Biochemist: The target is a Suppressor of fused-like domain-containing protein from Bacillota: MNKPGIVENVPLRVEIVGACKSEFEFFPNVLATCSFNVINTRLSCSPGVIFKDEVKMYYPDLEMKHVMFVAPFLWEDSLTTLDFPSKKVAWLLAIPISHKEYLFSNEQGSEKLETLFENSQINIFDLNRKSVL

The starting design is an 84-residue minibinder: MRERNREIVRENARGRIEVERLSDELARISYKSTNGKLSYFLDVVVDNPEEVRELVEEFRRRASELLSFEDVLRLAVEFKRRHQ

This is the structural model for those sequences.
Amino acid sequence: MNKPGIVENVPLRVEIVGACKSEFEFFPNVLATCSFNVINTRLSCSPGVIFKDEVKMYYPDLEMKHVMFVAPFLWEDSLTTLDFPSKKVAWLLAIPISHKEYLFSNEQGSEKLETLFENSQINIFDLNRKSVL
Amino acid sequence: MRERNREIVRENARGRIEVERLSDELARISYKSTNGKLSYFLDVVVDNPEEVRELVEEFRRRASELLSFEDVLRLAVEFKRRHQ
């Protein structure tokens, strides 16, 4: 049984991309903190993974609190997963999510949350968006 | 290691490329691009001293060719492909 995006017994190396409305001046800090979290803690980072409080740290009053990583659908033509004999390199899009969305993902799985996002056509660029839940 | 190794490799109206050296063996390359309404970001971690030097030099040398965020992404992918 093979999992998408992760080759069995081969480590996944992840690079982070993101986008937002330009008014969110601290979003680069959110992304940098995610990158340092991966480096410093050796946390697995793959599609569907959620890093808690990464948004809350810089935007305590927003409904968006956490970062979920997904396939980089914004740039699918430019960002390809690289397969090497000893590792796999993937590019992940960091999407702000609410605490309710985080809880839903824990209970129902990240794939169902992604489907809900697609069906609701959420504005991933707007850190001030409403939670779908 | 000293934390003073933050360098802006390029900055113009289309975007900003910054390198932060975290140690002799670890660096983070960040790129921000904006069109006024949306901003786009790339964070790449490099954990090999030779790759750090090569990536910085590559971005410096090709700075005039990096006209869009997608150009930067293609360069980053190309670089990672070469340094397996």
């Amino acid at each position: 049984m093979n999992k998408p995006g992760i080759v069995e017994n081969v480590p996944l190396r992840v690079e982070i991309v993101g986008a937002c409305k330009s008014e969110f001046e601290f979003f680069p800090n959110v992304l940098a903190t995610c990158s340092f979290n991966v480096i410093n803690t050796r946390l697995s980072c793959s599609p569907g993974v959620i890093f808690k409080d990464e948004v809350k740290m810089y935007y305590p009053d927003l409904e968006m609190k956490h970062v979920m990583f997904v396939a980089p659908f914004l740039w699918e033509d430019s960002l390809t997963t690289l397969d090497f004999p000893s590792k796999k390199v993937a590019w992940l899009l960091a999407i702000p999510i609410s605490h309710k969305e985080y809880l839903f993902s824990n209970e129902q799985g990240s794939e169902k949350l992604e489907t809900l996002f697609e069906n609701s056509q959420i504005n991933i660029f707007d850190l001030n968006r409403k939670s779908v839940l | 290691m000293r934390e003073r190794n933050r360098e802006i490799v390029r900055e113009n109206a289309r975007g900003r490329i910054e390198v932060e050296r975290l140690s002799d063996e670890l660096a983070r390359i960040s790129y921000k691009s904006t069109n006024g309404k949306l901003s786009y970001f790339l964070d790449v971690v490099v954990d090999n001293p030779e790759e750090v030097r090569e990536l910085v030099e590559e971005f410096r040398r090709r700075a005039s060719e990096l006209l869009s965020f997608e150009d930067v992404l293609r360069l980053a992918v190309e670089f990672k492909r070469r340094h397996q």

How does it sit?

Structural biologist: All structures and binding effects here are computed predictions, not measurements. The binder's third strand pairs with a target strand, making backbone hydrogen bonds to target Ile16, Gly18 and Cys20. Its third helix covers target Trp75, Leu79, Leu82 and Trp91. Each round is compared with the template, the best design so far.

Biochemist: What does the replacement L73W do?

Structural biologist: Binder Leu73, in the third helix, touches target Trp75, Ser78 and Leu79. The variant ranks about the same, so the template stays. Tryptophan reaches target Trp91 but leaves Trp75, while binder Ala76 and Lys80 lose Trp91. The gains and losses may cancel.

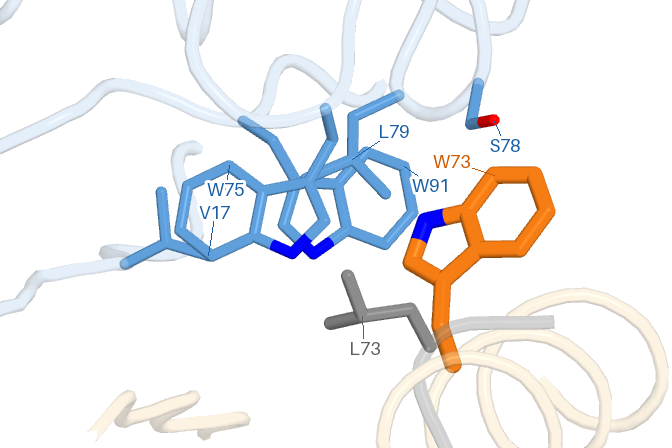
L73W near target Trp75, Leu79 and Trp91, with the old side chain gray, the new one orange and target residues blue. The close-ups each come from a single predicted structure, whose polar contacts are dashed; some don't hold up in repeat predictions, and the text doesn't count them.

Biochemist: And E70Y+K80A?

Structural biologist: On that helix, Glu70 touches target Trp75, while Lys80 lies against target Trp91 and forms a salt bridge with Glu15. The pair ranks lower. Tyr70 keeps its neighbour, but Ala80 only grazes the target. Losing the bridge and packing could be responsible, though neither replacement is tested alone.

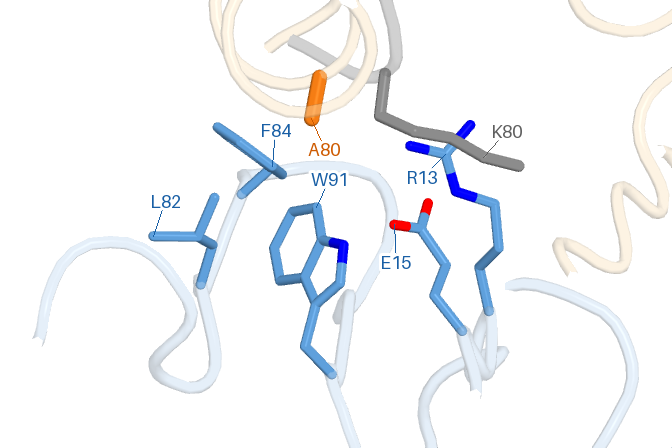
K80A with target Arg13, Glu15, Phe84 and Trp91.

Biochemist: What about Y40I, in the third strand?

Structural biologist: Binder Tyr40 rests against target Ala19 and Trp75. Isoleucine is predicted to weaken binding. It touches both residues too, so perhaps a flat ring fits there better than a branched chain.

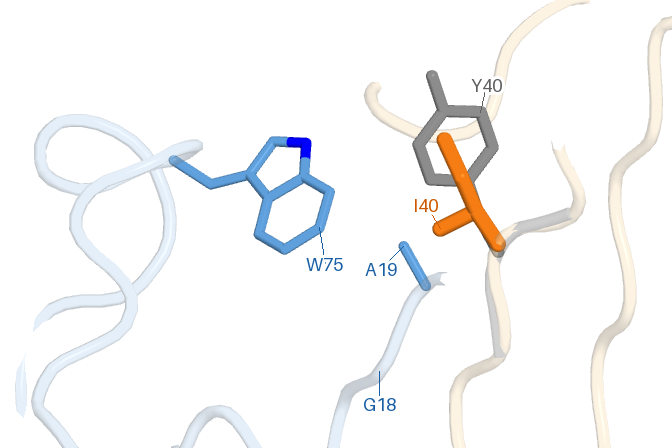
Y40I beside target Gly18, Ala19 and Trp75.

Biochemist: How does F69L fare?

Structural biologist: Binder Phe69, in the third helix, also meets target Trp75. This design ranks lower. Leucine keeps the contact but probably offers the indole ring less surface.

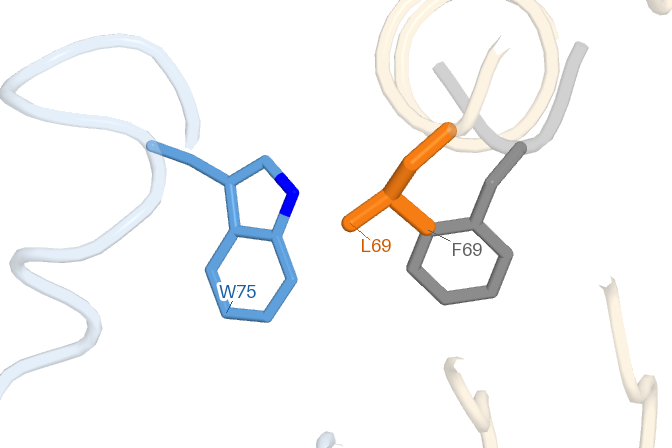
F69L beside target Trp75.

Biochemist: And R81I?

Structural biologist: Binder Arg81, near that helix's end, leans on target Leu82. Predicted binding is essentially unchanged. Isoleucine leans there too, suggesting that the contact needs no charge.

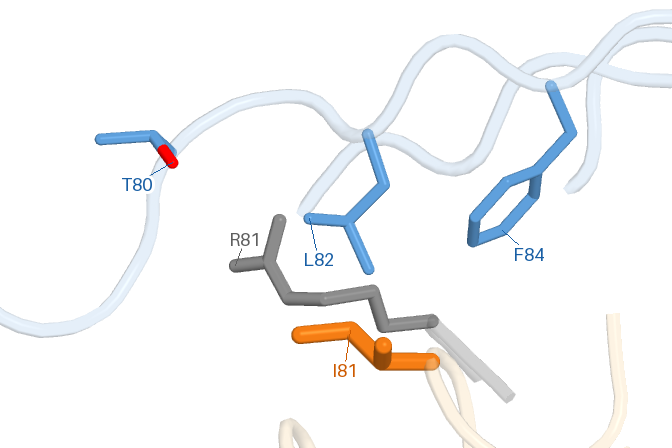
R81I with target Thr80, Leu82 and Phe84.

Biochemist: What happens with N5Q?

Structural biologist: Binder Asn5, in the first helix, has no lasting contact with the target. The ranking holds level, and glutamine finds no partner either.

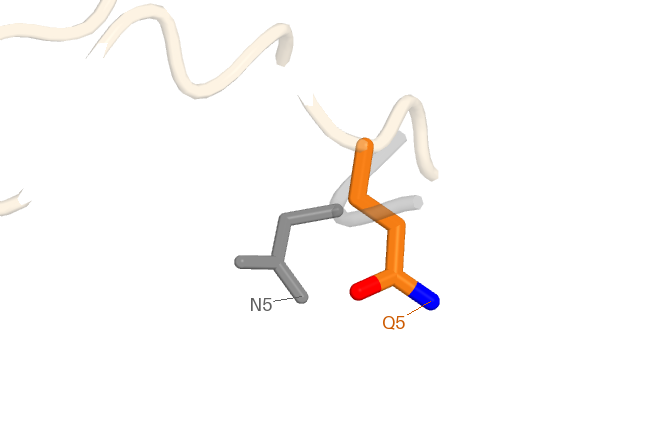
N5Q, with no target residue near enough to draw.

Biochemist: What about E70L+R74F?

Structural biologist: In the binder's third helix, Glu70 touches target Trp75 and Arg74 just brushes target Ser78. Together the replacements are predicted to weaken binding. Neither new side chain settles against the target, so they may trade helix-friendly charges for greasy surface left unburied.

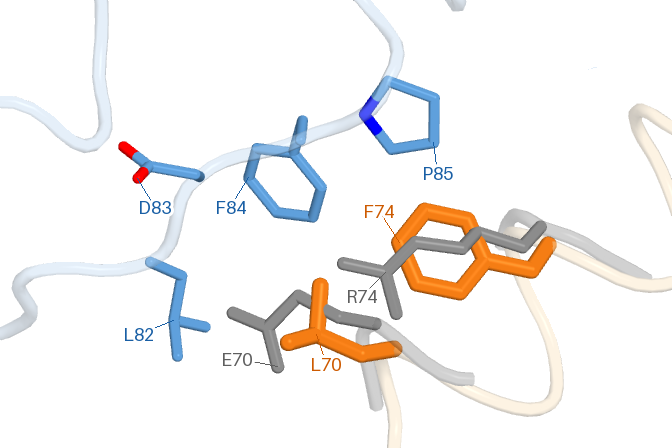
E70L+R74F, with the old binder overlaid on the new pose, near target Leu82, Asp83, Phe84 and Pro85.

Biochemist: And R81Q?

Structural biologist: The template still has Arg81 against target Leu82. Glutamine ranks about equally. It preserves that contact, again suggesting a tolerant position.

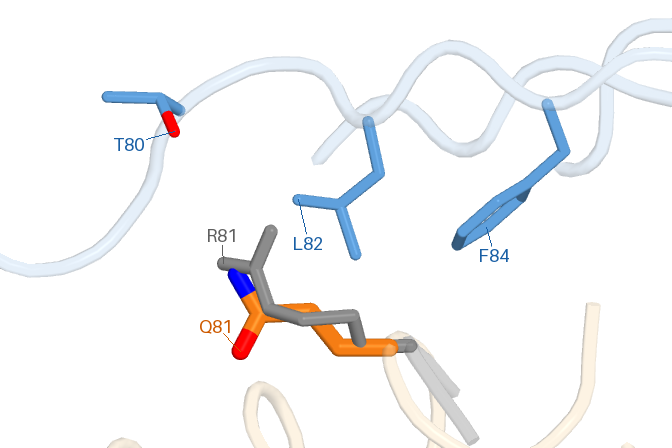
R81Q with target Thr80, Leu82 and Phe84.

Biochemist: What does L38T do?

Structural biologist: Binder Leu38, in the third strand, touches target Lys21 and Phe125, and its backbone bonds to Ser22. Predicted binding stays much the same. Threonine gives up only target Lys21, so that contact looks dispensable. The starting design remains the template.

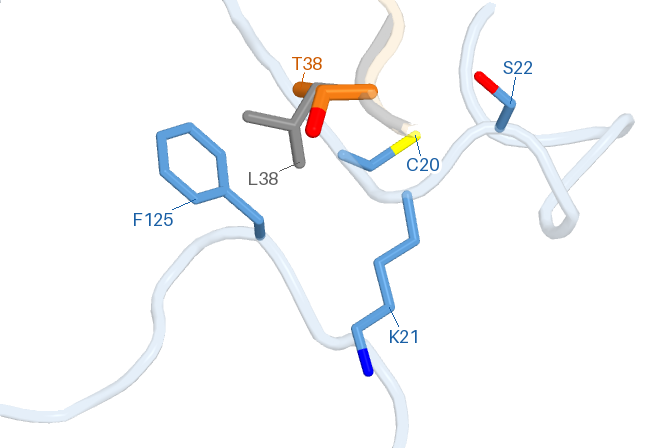
L38T with target Lys21, Ser22 and Phe125.

Biochemist: How about K80H?

Structural biologist: Binder Lys80 has its salt bridge to target Glu15 and its contact with Trp91. Histidine ranks higher and enters the template. It hydrogen-bonds to target Glu15 and Lys87 and nestles among Phe84, Val89 and Trp91. A compact polar ring seems to suit this partly charged, partly hydrophobic patch.

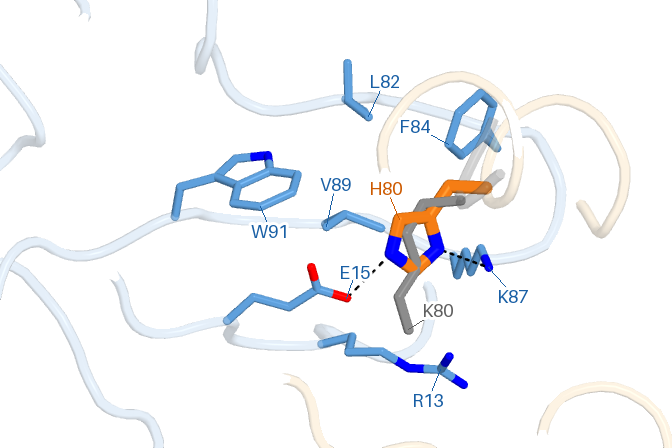
K80H among target Glu15, Phe84, Lys87, Val89 and Trp91.

Biochemist: And R28K?

Structural biologist: Binder Arg28, in the second strand, lies against target Ala32. Lysine ranks lower. It only skims target Ala32 and Ser35, and since the charge is retained, arginine's reach or flat tip probably matters.

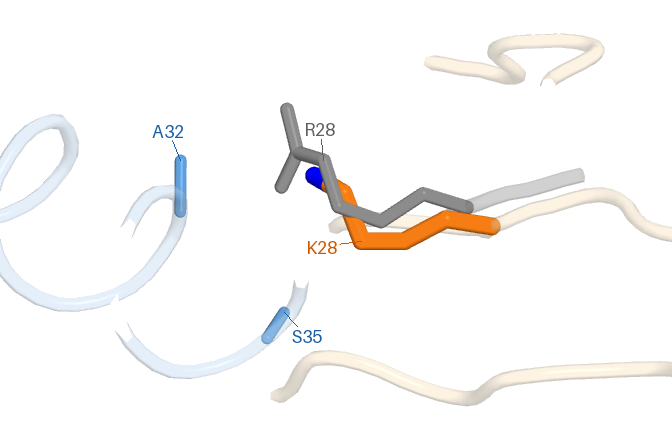
R28K near target Ala32 and Ser35.

Biochemist: What comes of R2Y+H80Y?

Structural biologist: Binder Arg2, in the first helix, has no stable partner, while His80 bonds to target Glu15 and Lys87. The pair is predicted to weaken binding. Tyr2 stays unengaged, and Tyr80 bonds to target Arg13 and Glu15 but loses Lys87 and Phe84. The larger ring may fit less well, although R2Y could contribute.

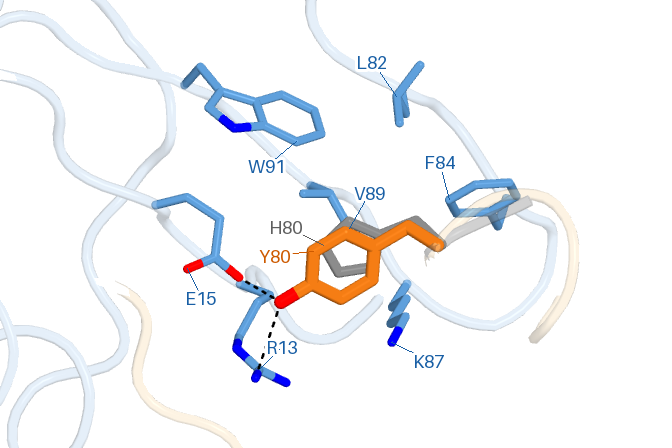
H80Y with target Arg13, Glu15, Phe84 and Lys87.

Biochemist: What about L73Y?

Structural biologist: Binder Leu73 now touches target Trp75 and Leu79. Tyrosine is predicted to strengthen binding and is carried forward. It keeps the same partners, while binder Ser23 and Leu26 gain target Phe36. Given tryptophan's neutral result on the earlier template, a medium-sized ring may seat the binder better, but the local contacts don't settle it.

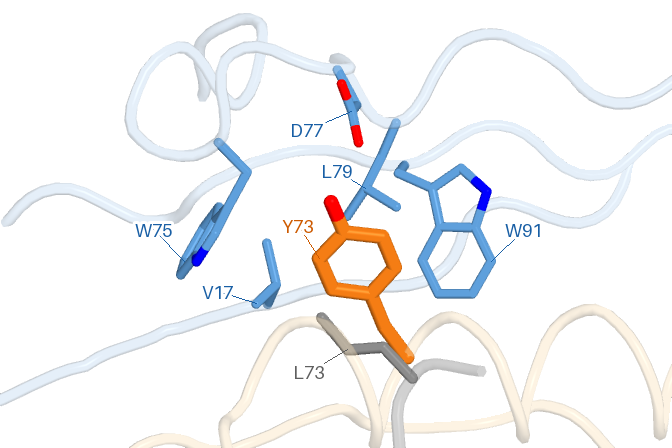
L73Y with target Trp75, Leu79 and Trp91.

Biochemist: And L38Y?

Structural biologist: Binder Leu38 still meets target Lys21, Ser22 and Phe125. Tyrosine ranks lower. Those contacts survive, but others shift, with binder Ser23 leaving target Phe36. Since threonine is tolerated, extra bulk may be nudging the binder aside.

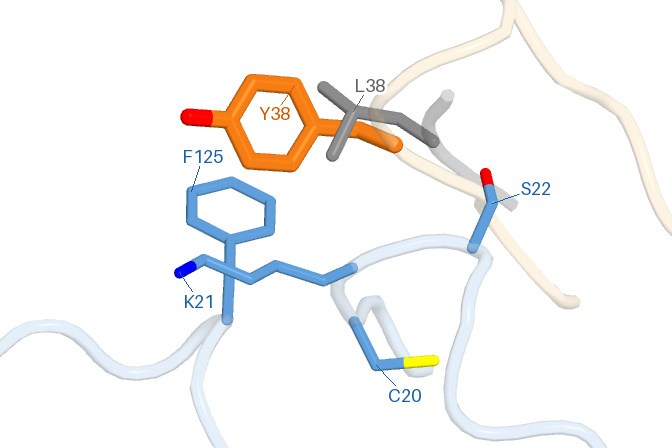
L38Y with target Lys21, Ser22 and Phe125.

Biochemist: How does D43P fare?

Structural biologist: Binder Asp43, in the third strand, pairs backbones with target Ile16 and hydrogen-bonds to Ser35. The replacement is predicted to weaken binding. Proline touches target Ile16 but makes neither bond. Lacking an amide hydrogen, it probably interrupts the strand pairing.

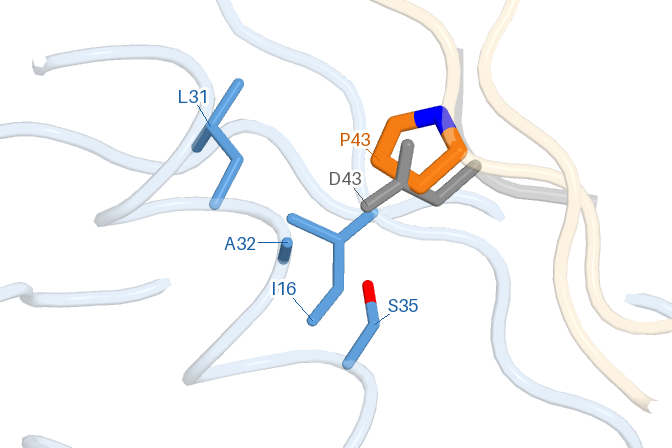
D43P with target Ile16, Leu31 and Ser35.

Biochemist: What about N5L+Y40F?

Structural biologist: Binder Asn5 is still unengaged, and Tyr40 touches target Ala19, Trp75 and Phe125. This design ranks far higher and becomes the template. Leu5 settles among target Phe73, Leu74, Ile124 and Phe125, and binder Met1 joins the interface. Phe40 retains target Ala19 and Trp75. Leucine may anchor the first helix where polar asparagine and glutamine cannot, and dropping the hydroxyl may ease its approach, but the two effects aren't separated.

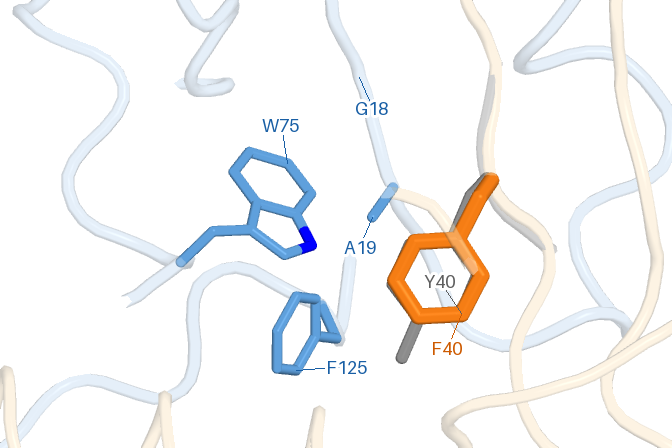
Y40F with target Ala19, Trp75 and Phe125.

Biochemist: And E70D+Q84R?

Structural biologist: Binder Glu70 now only brushes target Trp75, and the terminal Gln84 rests on target Phe84 and Pro85. The pair ranks far lower. Asp70 has no lasting contact, while Arg84 keeps target Phe84 and adds a backbone hydrogen bond with Ser86. Distant binder Met1 loses target Phe73, Phe117 and Glu118. Aspartate's poor helix propensity might shift the pose, but either replacement could be responsible.

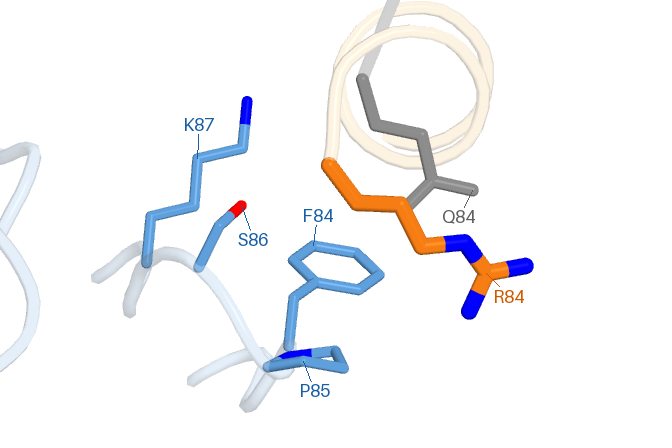
Q84R with target Phe84, Pro85 and Ser86.

Biochemist: What does S39R do?

Structural biologist: Binder Ser39, in the third strand, pairs with target Cys20 and hydrogen-bonds to Ser22. Arginine ranks lower. The pairing persists, but the bonds to target Ser22 give way to simple packing, suggesting that a small hydroxyl suits this loop.

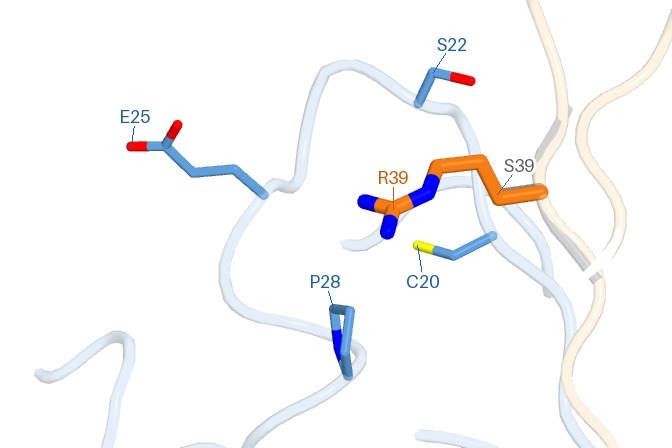
S39R with target Cys20, Ser22 and Glu25.

Biochemist: Which design comes out best?

Structural biologist: The one carrying N5L+Y40F+L73Y+K80H, which ranks far higher than the start and has a confidently predicted interface: MRERLREIVRENARGRIEVERLSDELARISYKSTNGKLSFFLDVVVDNPEEVRELVEEFRRRASELLSFEDVYRLAVEFHRRHQ

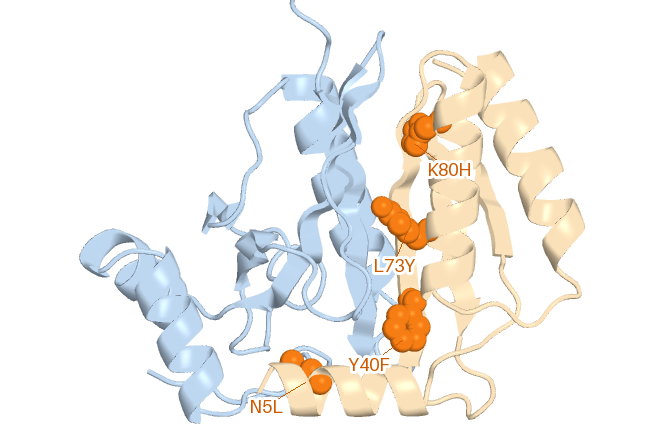
The final complex, with the target pale blue, the binder pale orange and side chains differing from the start as orange spheres.

Biochemist: So what does this target want?

Structural biologist: The predictions favor a paired strand flanked by hydrophobic contacts. Binder Ser39, Phe41 and Asp43 supply the backbone pairing, with serine also bonding to target Ser22. Aromatic rings at binder positions 40 and 69 suit target Trp75, and tyrosine at 73 covers target Leu79 and Trp91. Histidine at 80 links target Glu15 and Lys87, and arginine is preferred over lysine at binder position 28. Leucine at 5, alongside phenylalanine at 40, engages the patch around target Phe73 and Phe125.

Binder position 81 is tolerant. The predictions disfavor proline at 43, tyrosine at 38, arginine at 39, and the aliphatic replacements tried at 40 and 69. Designs changing binder Glu70, or placing alanine or tyrosine at 80, also rank lower, though each carries a second replacement that may share the blame.